# Nanobody variants against a glutaredoxin domain-containing protein

The target was a glutaredoxin domain-containing protein from Pentapetalae.

Target sequence: MDRVKNMVFERPVVVFSKSSCILSHTVKSLFNDFGVNPTIYELDEIARGREIEQALSVLGCSTLPTVFIGGELVGGANEIMSLQLKSDLKPMLIRAGALWLDLFSIQNVQCGMAQ

Starting nanobody, numbered sequentially along the chain: EVQLLESGGGEVQPGGSLRLSCAASGFTDDFKIMSWYRQAPGKQREWVSVIYGSGRTAYAESVKGRFTISRDNAKNTLYLQMSSLRAEDTAVYYCAKKVYLEGLRLEEYWGQGTLVTVKP

Computed backbone of the complex, before any changes:
């Protein structure tokens, strides 16, 4: 229990997955489209991955991928896609400090086009 | 019972500096994600900064380069060092702490706020 809490409070976006999970690719691709690099724990590849998986299951998170943003449980791929469709995902990433309204990125794109 | 208590607000001239503190008490967790928010008169509360257990920090664009979030885990105290203050920084500043209760139920606790006034 405490290990999961510590892991999700360490980074803005934390994803628990297994290396065999196809849906984790979908979630990773969506975050990459935002320019967000999630912290991904492949539970089949890390020490104590089984303990972490059991802790998640006890807490009702029995399906992978399981996504936390800003320390808050969001859910899996369906929940992430639902937030994106509602235009709620970007504000959540900004409040977590995982994504910024980067005026320099907007200006750089405009400047690149003008030059 | 858990409590967050902000202090350090006050009146300051443009270009001045203030250091806000947020004392956390009654929390049993060693690991913290803590944030600063602010609310100007007539506006919605807005996020200012966050610090994670790893020590990673992030800032709203409007304060980046002028504000620094930090914490002292031995004192259970969160800080916001504000410099180059502007009139638009006038607001009530709140600290917030996220805690997981039983069953991954996330709670967010808030202080009562401390007023910062940047005089013209």
């Amino acid at each position: 229990m405490d290990r999961v809490k510590n892991m999700v409070f360490e980074r803005p976006v934390v994803v628990f997955s297994k290396s065999s999970c196809i849906l984790s690719h979908t979630v990773k691709s969506l975050f990459n489209d935002f320019g967000v690099n999630p912290t991904i724990y492949e539970l089949d590849e890390i020490a104590r991955g089984r303990e972490i998986e059991q802790a998640l299951s006890v807490l009702g998170c029995s399906t992978l991928p399981t996504v936390f943003i800003g320390g808050e449980l969001v859910g899996g791929a369906n929940e992430i896609m639902s937030l994106q469709l509602k235009s709620d995902l970007k504000p959540m990433l900004i409040r977590a400090g995982a994504l910024w309204l980067d005026l320099f990125s907007i200006q750089n794109v405009q400047c690149g086009m003008a030059q | 019972e858990v409590q967050l208590l902000e202090s350090g607000g006050g009146e300051v001239q443009p270009g001045g500096s203030l250091r806000l503190s947020c004392a956390a008490s009654g929390f049993t967790d060693d690991f913290k994600i803590m944030s600063w928010y602010r609310q100007a008169p007539g506006k919605q509360r807005e996020w200012v900064s966050v610090i994670y257990g790893s020590g990673r920090t992030a800032y709203a664009e409007s304060v980046k380069g002028r504000f620094t979030i930090s914490r002292d885990n031995a004192k259970n105290t969160l800080y916001l060092q504000m410099s180059s203050l502007r009139a638009e920084d006038t607001a009530v500043y709140y600290c917030a702490k996220k805690v997981y209760l039983e069953g991954l139920r996330l709670e967010e606790y808030w202080g009562q706020g401390t007023l910062v006034t940047v005089k013209p």

None of these binders was made or assayed, and all structures and binding effects are predictions.

## The CDRs around target F9, P12 and G71

The first candidate, F31S+Y100G, greatly decreased predicted affinity relative to its parent, the starting design. In CDR1, F31 had only grazed target F9, whereas Y100 in CDR3 had lain against target K5, F9 and G71 and hydrogen-bonded to the backbone of G71 and L73. No reliable complex could be modelled. Losing the tyrosine was the likelier cause, although the swaps were not separated.

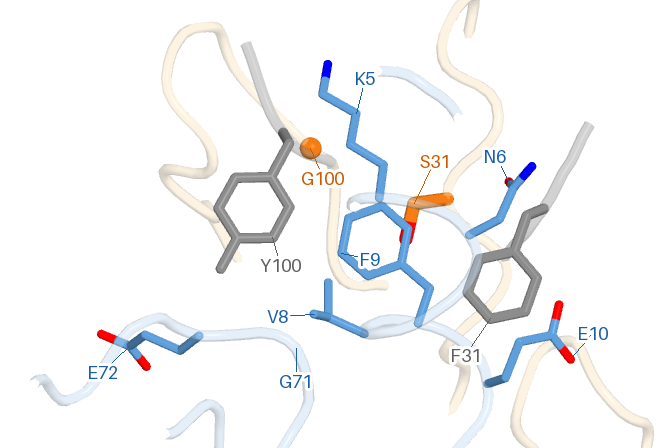
Y100G+F31S near target K5, F9 and G71, with old side chains in gray, new ones in orange and target residues in blue. In every panel, a dashed line is a polar contact in that particular model; the description keeps to bonds found in a majority of the models.

F31M+Y52T+G53S was strongly disfavored by the calculation. In the parent's CDR2, Y52 contacted target E10, R11, P12 and G70 and hydrogen-bonded to the A96 backbone, while G53 made a main-chain hydrogen bond with target F9. Threonine probably could not span the tyrosine's site, but the candidate gave no dependable pose to examine.

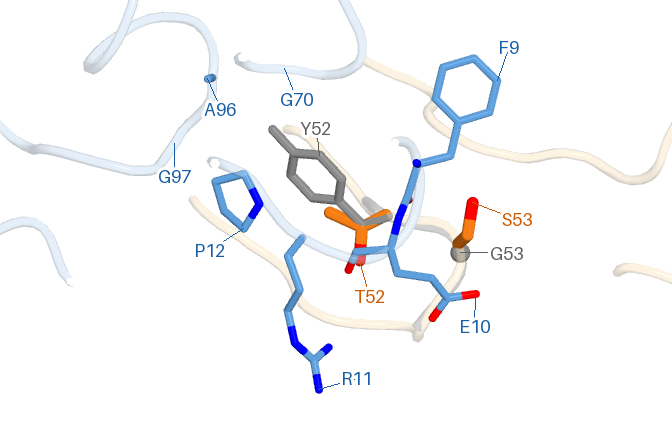
Y52T+G53S, overlaid on the parent's pose, near target F9, P12 and A96.

With I33V+Y52R+S54R, predicted affinity fell sharply and the binding mode became uncertain. The swaps shortened CDR1's I33, which had touched target F9 and G70, and replaced both the Y52 ring and S54, a hydrogen-bond partner of target E10. Two arginines close to target R11 may have added charge repulsion.

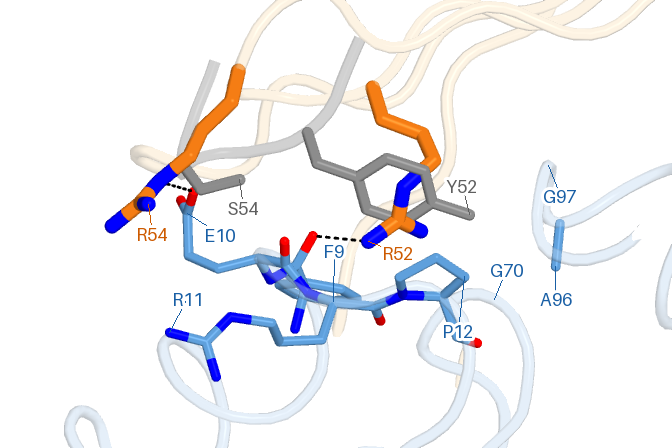
Y52R+S54R beside target E10, R11 and P12.

F31W+V50W was predicted to weaken binding greatly. Both original residues had made only marginal contact, F31 with target F9 and CDR2's V50 with target A96 and G97. Light contact need not mean spare room, and either tryptophan may have crowded the interface, though no credible complex was available to show it.

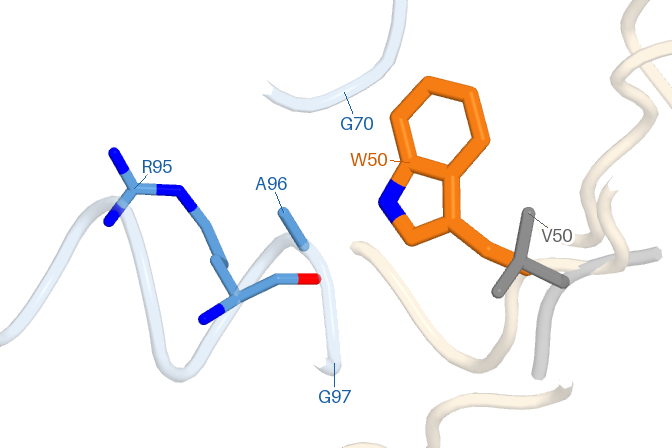
V50W near target G70, A96 and G97.

The calculation heavily disfavored Y52F+K98R+Y100F. Although chemically conservative, each swap altered a side chain that had hydrogen-bonded to the target backbone: Y52 to A96, CDR3's K98 to G70, and Y100 to G71 and L73. The binder could no longer be placed reliably, suggesting that at least one of these polar groups mattered.

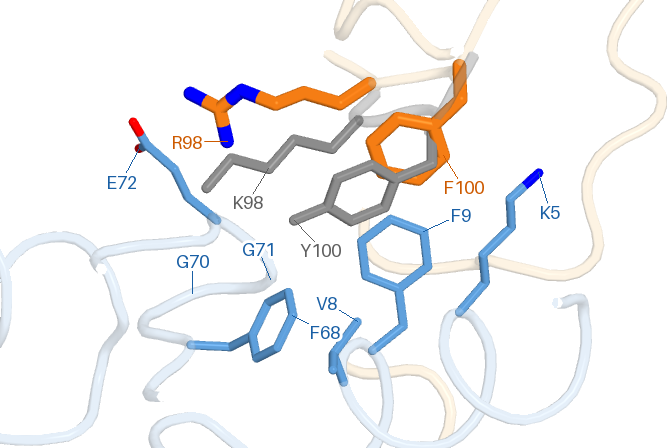
Y100F+K98R, superimposed on the parent's pose, near target F9, G70 and G71.

F31R+R56D+L106D brought a large decrease in predicted affinity and left the pose unresolved. In the parent, CDR2's R56 rested on target P12, and CDR3's L106 on target F9 and E72. Aspartate at 106 would put negative charge beside an aromatic ring and another acid, a plausible penalty that could not be separated from the other swaps.

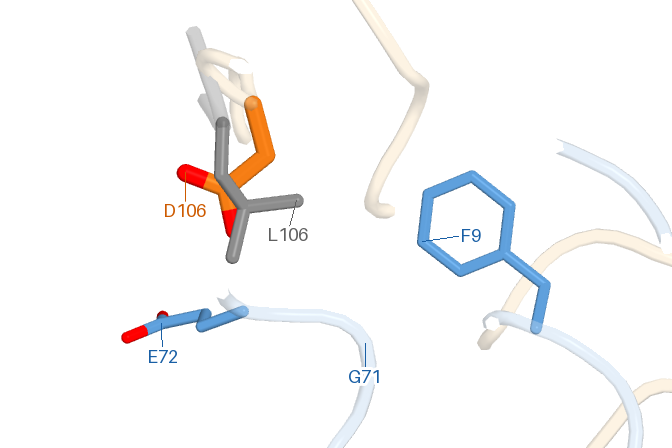
L106D beside target F9, G71 and E72.

## CDR3 at target L59, and the neighboring F9 surface

Y59Q+G103D+L104Y increased predicted affinity and became the parent. L104 in CDR3 had contacted target L59 and F68; the tyrosine reached across target M1, K5, V58 and L59, although binder L106 lost contact with target F9. Binder position 59 in CDR2 made no lasting contact before or after, and D103 gave up the glycine's faint touch on target L59. The broad ring at 104 was the most visible explanation, but it was not introduced alone.

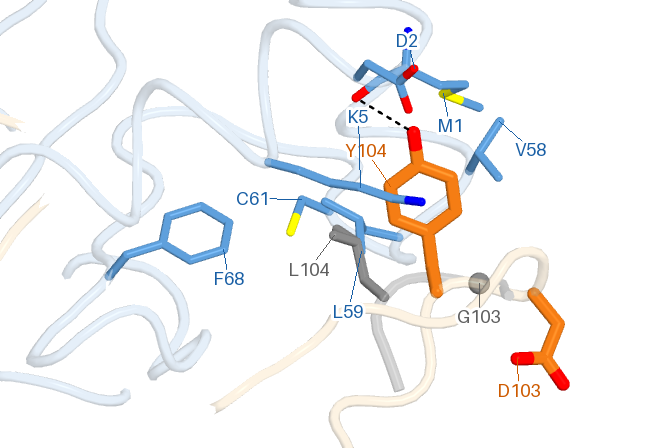
L104Y+G103D near target M1, K5, V58 and L59.

On this new parent, K32S+I33W+G53K was strongly disfavored by the calculation. Binder K32 had formed a salt bridge with target E10, and all three positions had met target F9, G53 through its backbone. No trustworthy pose emerged, perhaps because large side chains at 33 and 53 left too little space for the target's ring.

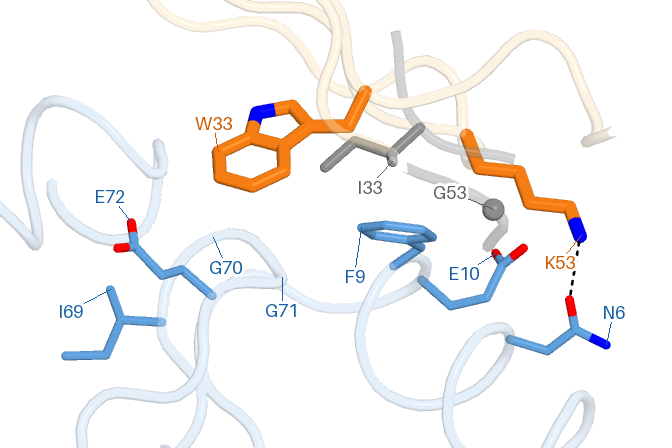
I33W+G53K around target F9, E10 and G70.

Y100F alone was predicted to weaken binding severely. The parent's Y100 lay among target K5, F9, L59 and G71, its hydroxyl bonded to the backbone of G71 and L73. Phenylalanine lacks only that hydroxyl, yet it yielded no convincing complex. The polar group therefore appeared to anchor the ring in its site.

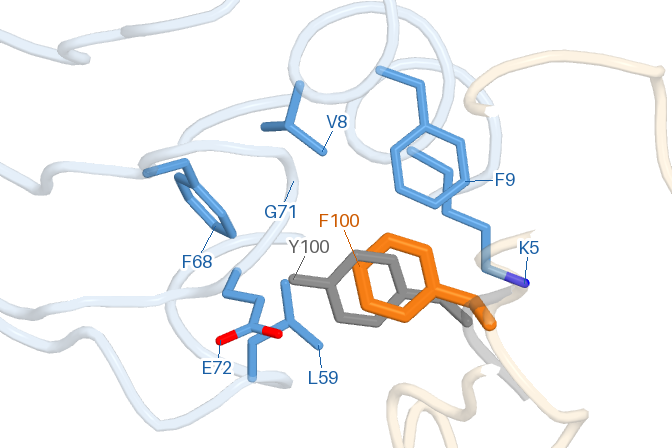
Y100F among target K5, F9, L59 and G71.

Predicted affinity dropped steeply with Y52D+Y100N, and no orientation was well supported. Both new residues can form hydrogen bonds, but they were probably too short to reach the target backbone at A96 and G71, or to replace the rings against target P12 and F9.

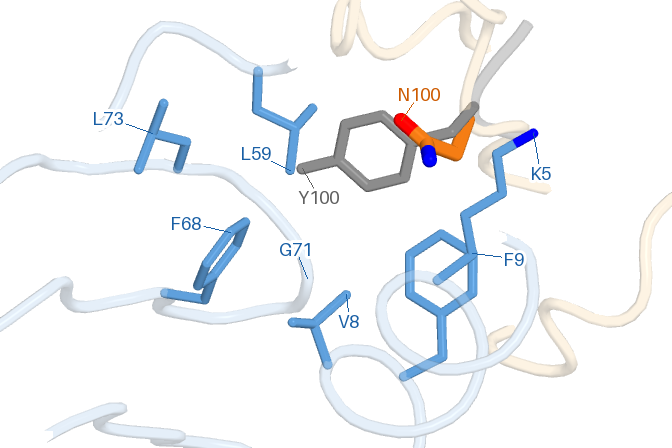
Y100N, overlaid on the parent's pose, near target K5, F9 and G71.

## CDR2 along target F9 to P12

S54K left predicted affinity essentially unchanged and was not carried forward. The serine's hydrogen bonds with target E10 and R11 gave way to packing and a salt bridge with E10, while binder L106 regained target F9. One set of polar interactions seemingly compensated for the other.

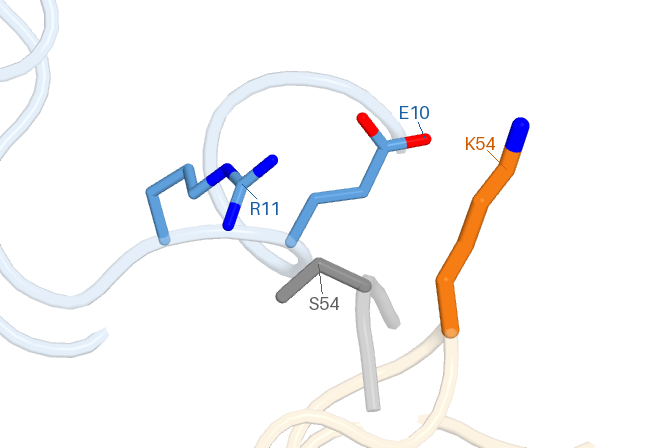
S54K beside target E10 and R11.

R56Y was favored by the calculation and was kept in the parent. Arginine had contacted only target P12, whereas tyrosine lay against R11 and P12 and hydrogen-bonded to the target's G97 backbone. Elsewhere, binder L106 recovered target F9, and Y100 lost its bond to target L73. An uncharged ring plausibly suited a site formed by a proline and a positively charged arginine.

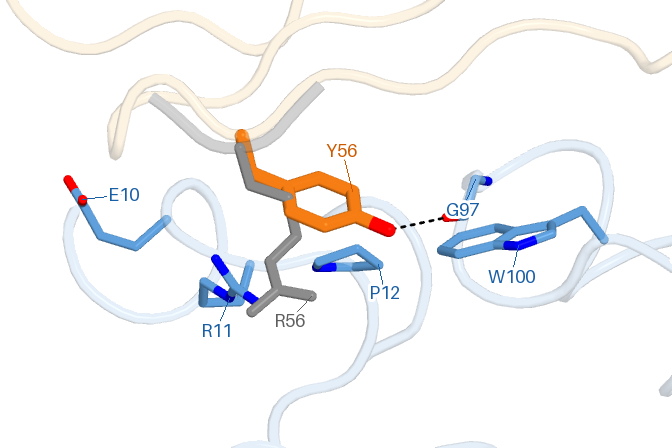
R56Y near target R11, P12 and G97.

K32S+G53P was predicted to strengthen binding, and both swaps were carried forward. Position 32 barely met target F9 in either this parent or the candidate. Proline, which has no amide hydrogen, exchanged the glycine's backbone bond for nonpolar contact with F9. Binder F31 also settled against F9, and framework W47 bonded to the target's R95 backbone. These gains apparently outweighed the loss of Y52's contacts with target E10 and G70 and of the bond from S54's backbone to E10. Position 53 thus did not require glycine, though neither swap could be credited alone.

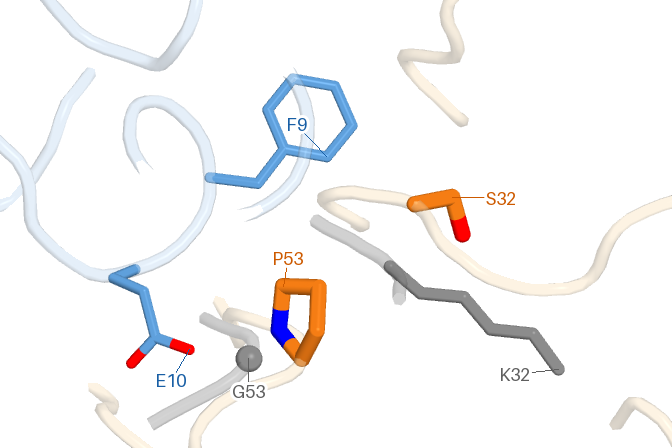
G53P+K32S beside target F9 and E10.

## The aromatic contacts of CDR2 and CDR3

For Y52V+Y104N, predicted affinity was far below that of the parent. Y52 had covered target R11, P12 and A96 and bonded to the A96 backbone, while Y104 had covered the helical target residues V58 and L59. Shrinking both presumably removed too much packing, and the complex could not be modelled with confidence.

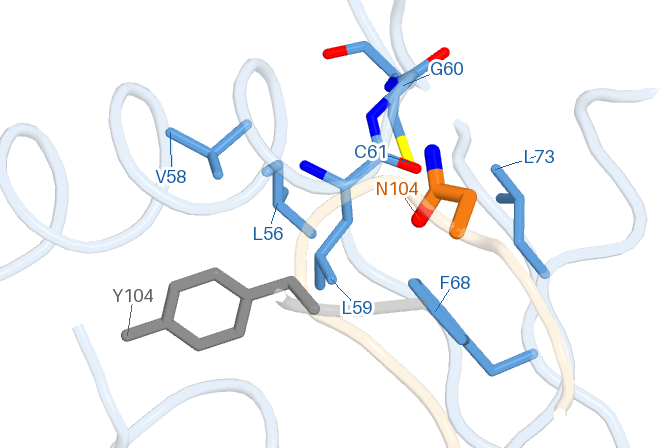
Y104N, superimposed on the parent's pose, near target V58 and L59.

S32T+Y100H decreased predicted affinity. Threonine, like serine, only brushed target F9. Histidine preserved contact with target K5 and F9 but lost the bond to the G71 backbone, and binder Y104 slipped off target V58. As with Y100F, a ring without the tyrosine hydroxyl seemed insufficient, although S32T may have contributed.

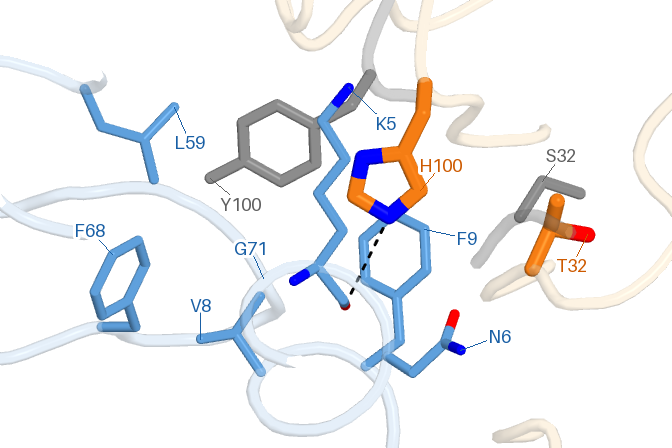
Y100H+S32T near target K5, F9 and G71.

## CDR2 and the target loop around G97

The calculation disfavored A58V in CDR2. Valine retained alanine's contact with target G97 and added target W100, while binder S54 traded packing against target E10 for a hydrogen bond to R11. These contacts did not readily explain the decrease.

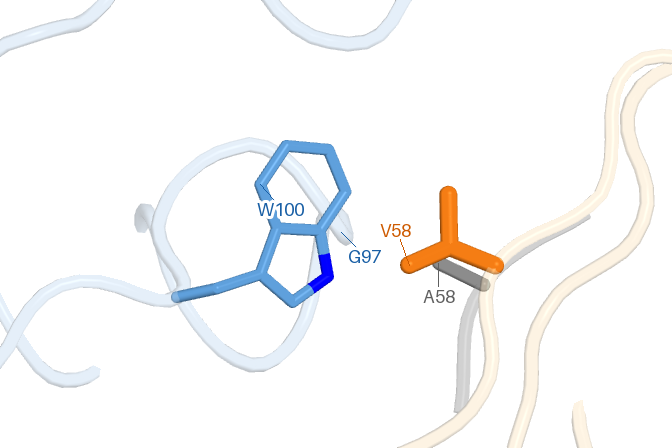
A58V beside target G97 and W100.

Y56I made no appreciable difference to predicted affinity, so the parent was retained. Isoleucine touched target R11 in place of P12 and lacked the bond to G97. Framework W47 and E61 gained contact with target W100, and Y52 lost its packing against target A96. The earlier benefit of R56Y may therefore have owed more to uncharged, nonpolar bulk than to its hydrogen bond.

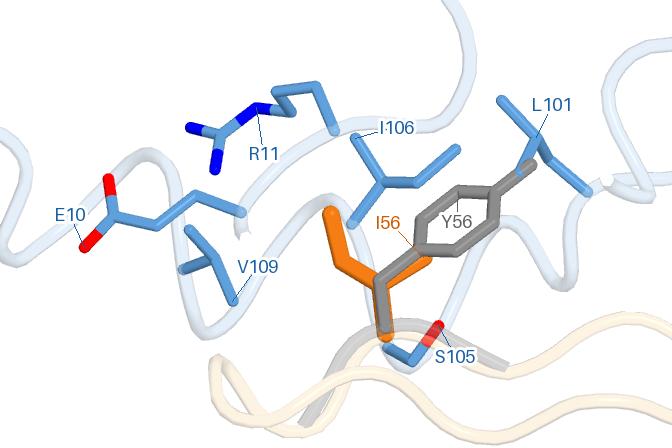
Y56I, with the parent overlaid on the candidate's pose, near target E10, R11 and L101.

## The interface as a whole

The best design carried K32S+G53P+R56Y+Y59Q+G103D+L104Y. It was strongly favored over the start by the calculation, and its interface was modelled with confidence.

Final sequence: EVQLLESGGGEVQPGGSLRLSCAASGFTDDFSIMSWYRQAPGKQREWVSVIYPSGYTAQAESVKGRFTISRDNAKNTLYLQMSSLRAEDTAVYYCAKKVYLEDYRLEEYWGQGTLVTVKP

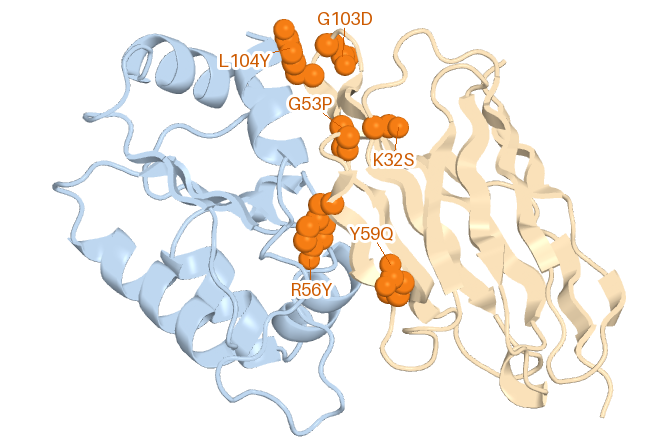
The final complex, with the target in pale blue, the binder in pale orange and side chains that differ from the start as orange spheres.

The predictions favored a binder that surrounded target F9 with nonpolar surface, here F31, I33, P53, Y100 and L106, and hydrogen-bonded to the target's loop backbone. The clearest preference was tyrosine at binder position 100, whose hydroxyl reached target G71. Y52 and K98 made comparable bonds to target A96 and G70, but the support for them, as for P53 and for Y104 over target V58 and L59, came only from combined swaps. Binder position 56 favored a sizable uncharged residue, 54 accepted serine or lysine, and 58 preferred alanine to valine.

The calculations disfavored candidates that replaced Y52 or Y100, placed tryptophan at 33 or 50, or introduced acids at 56 and 106, although most of these swaps were assessed only alongside others.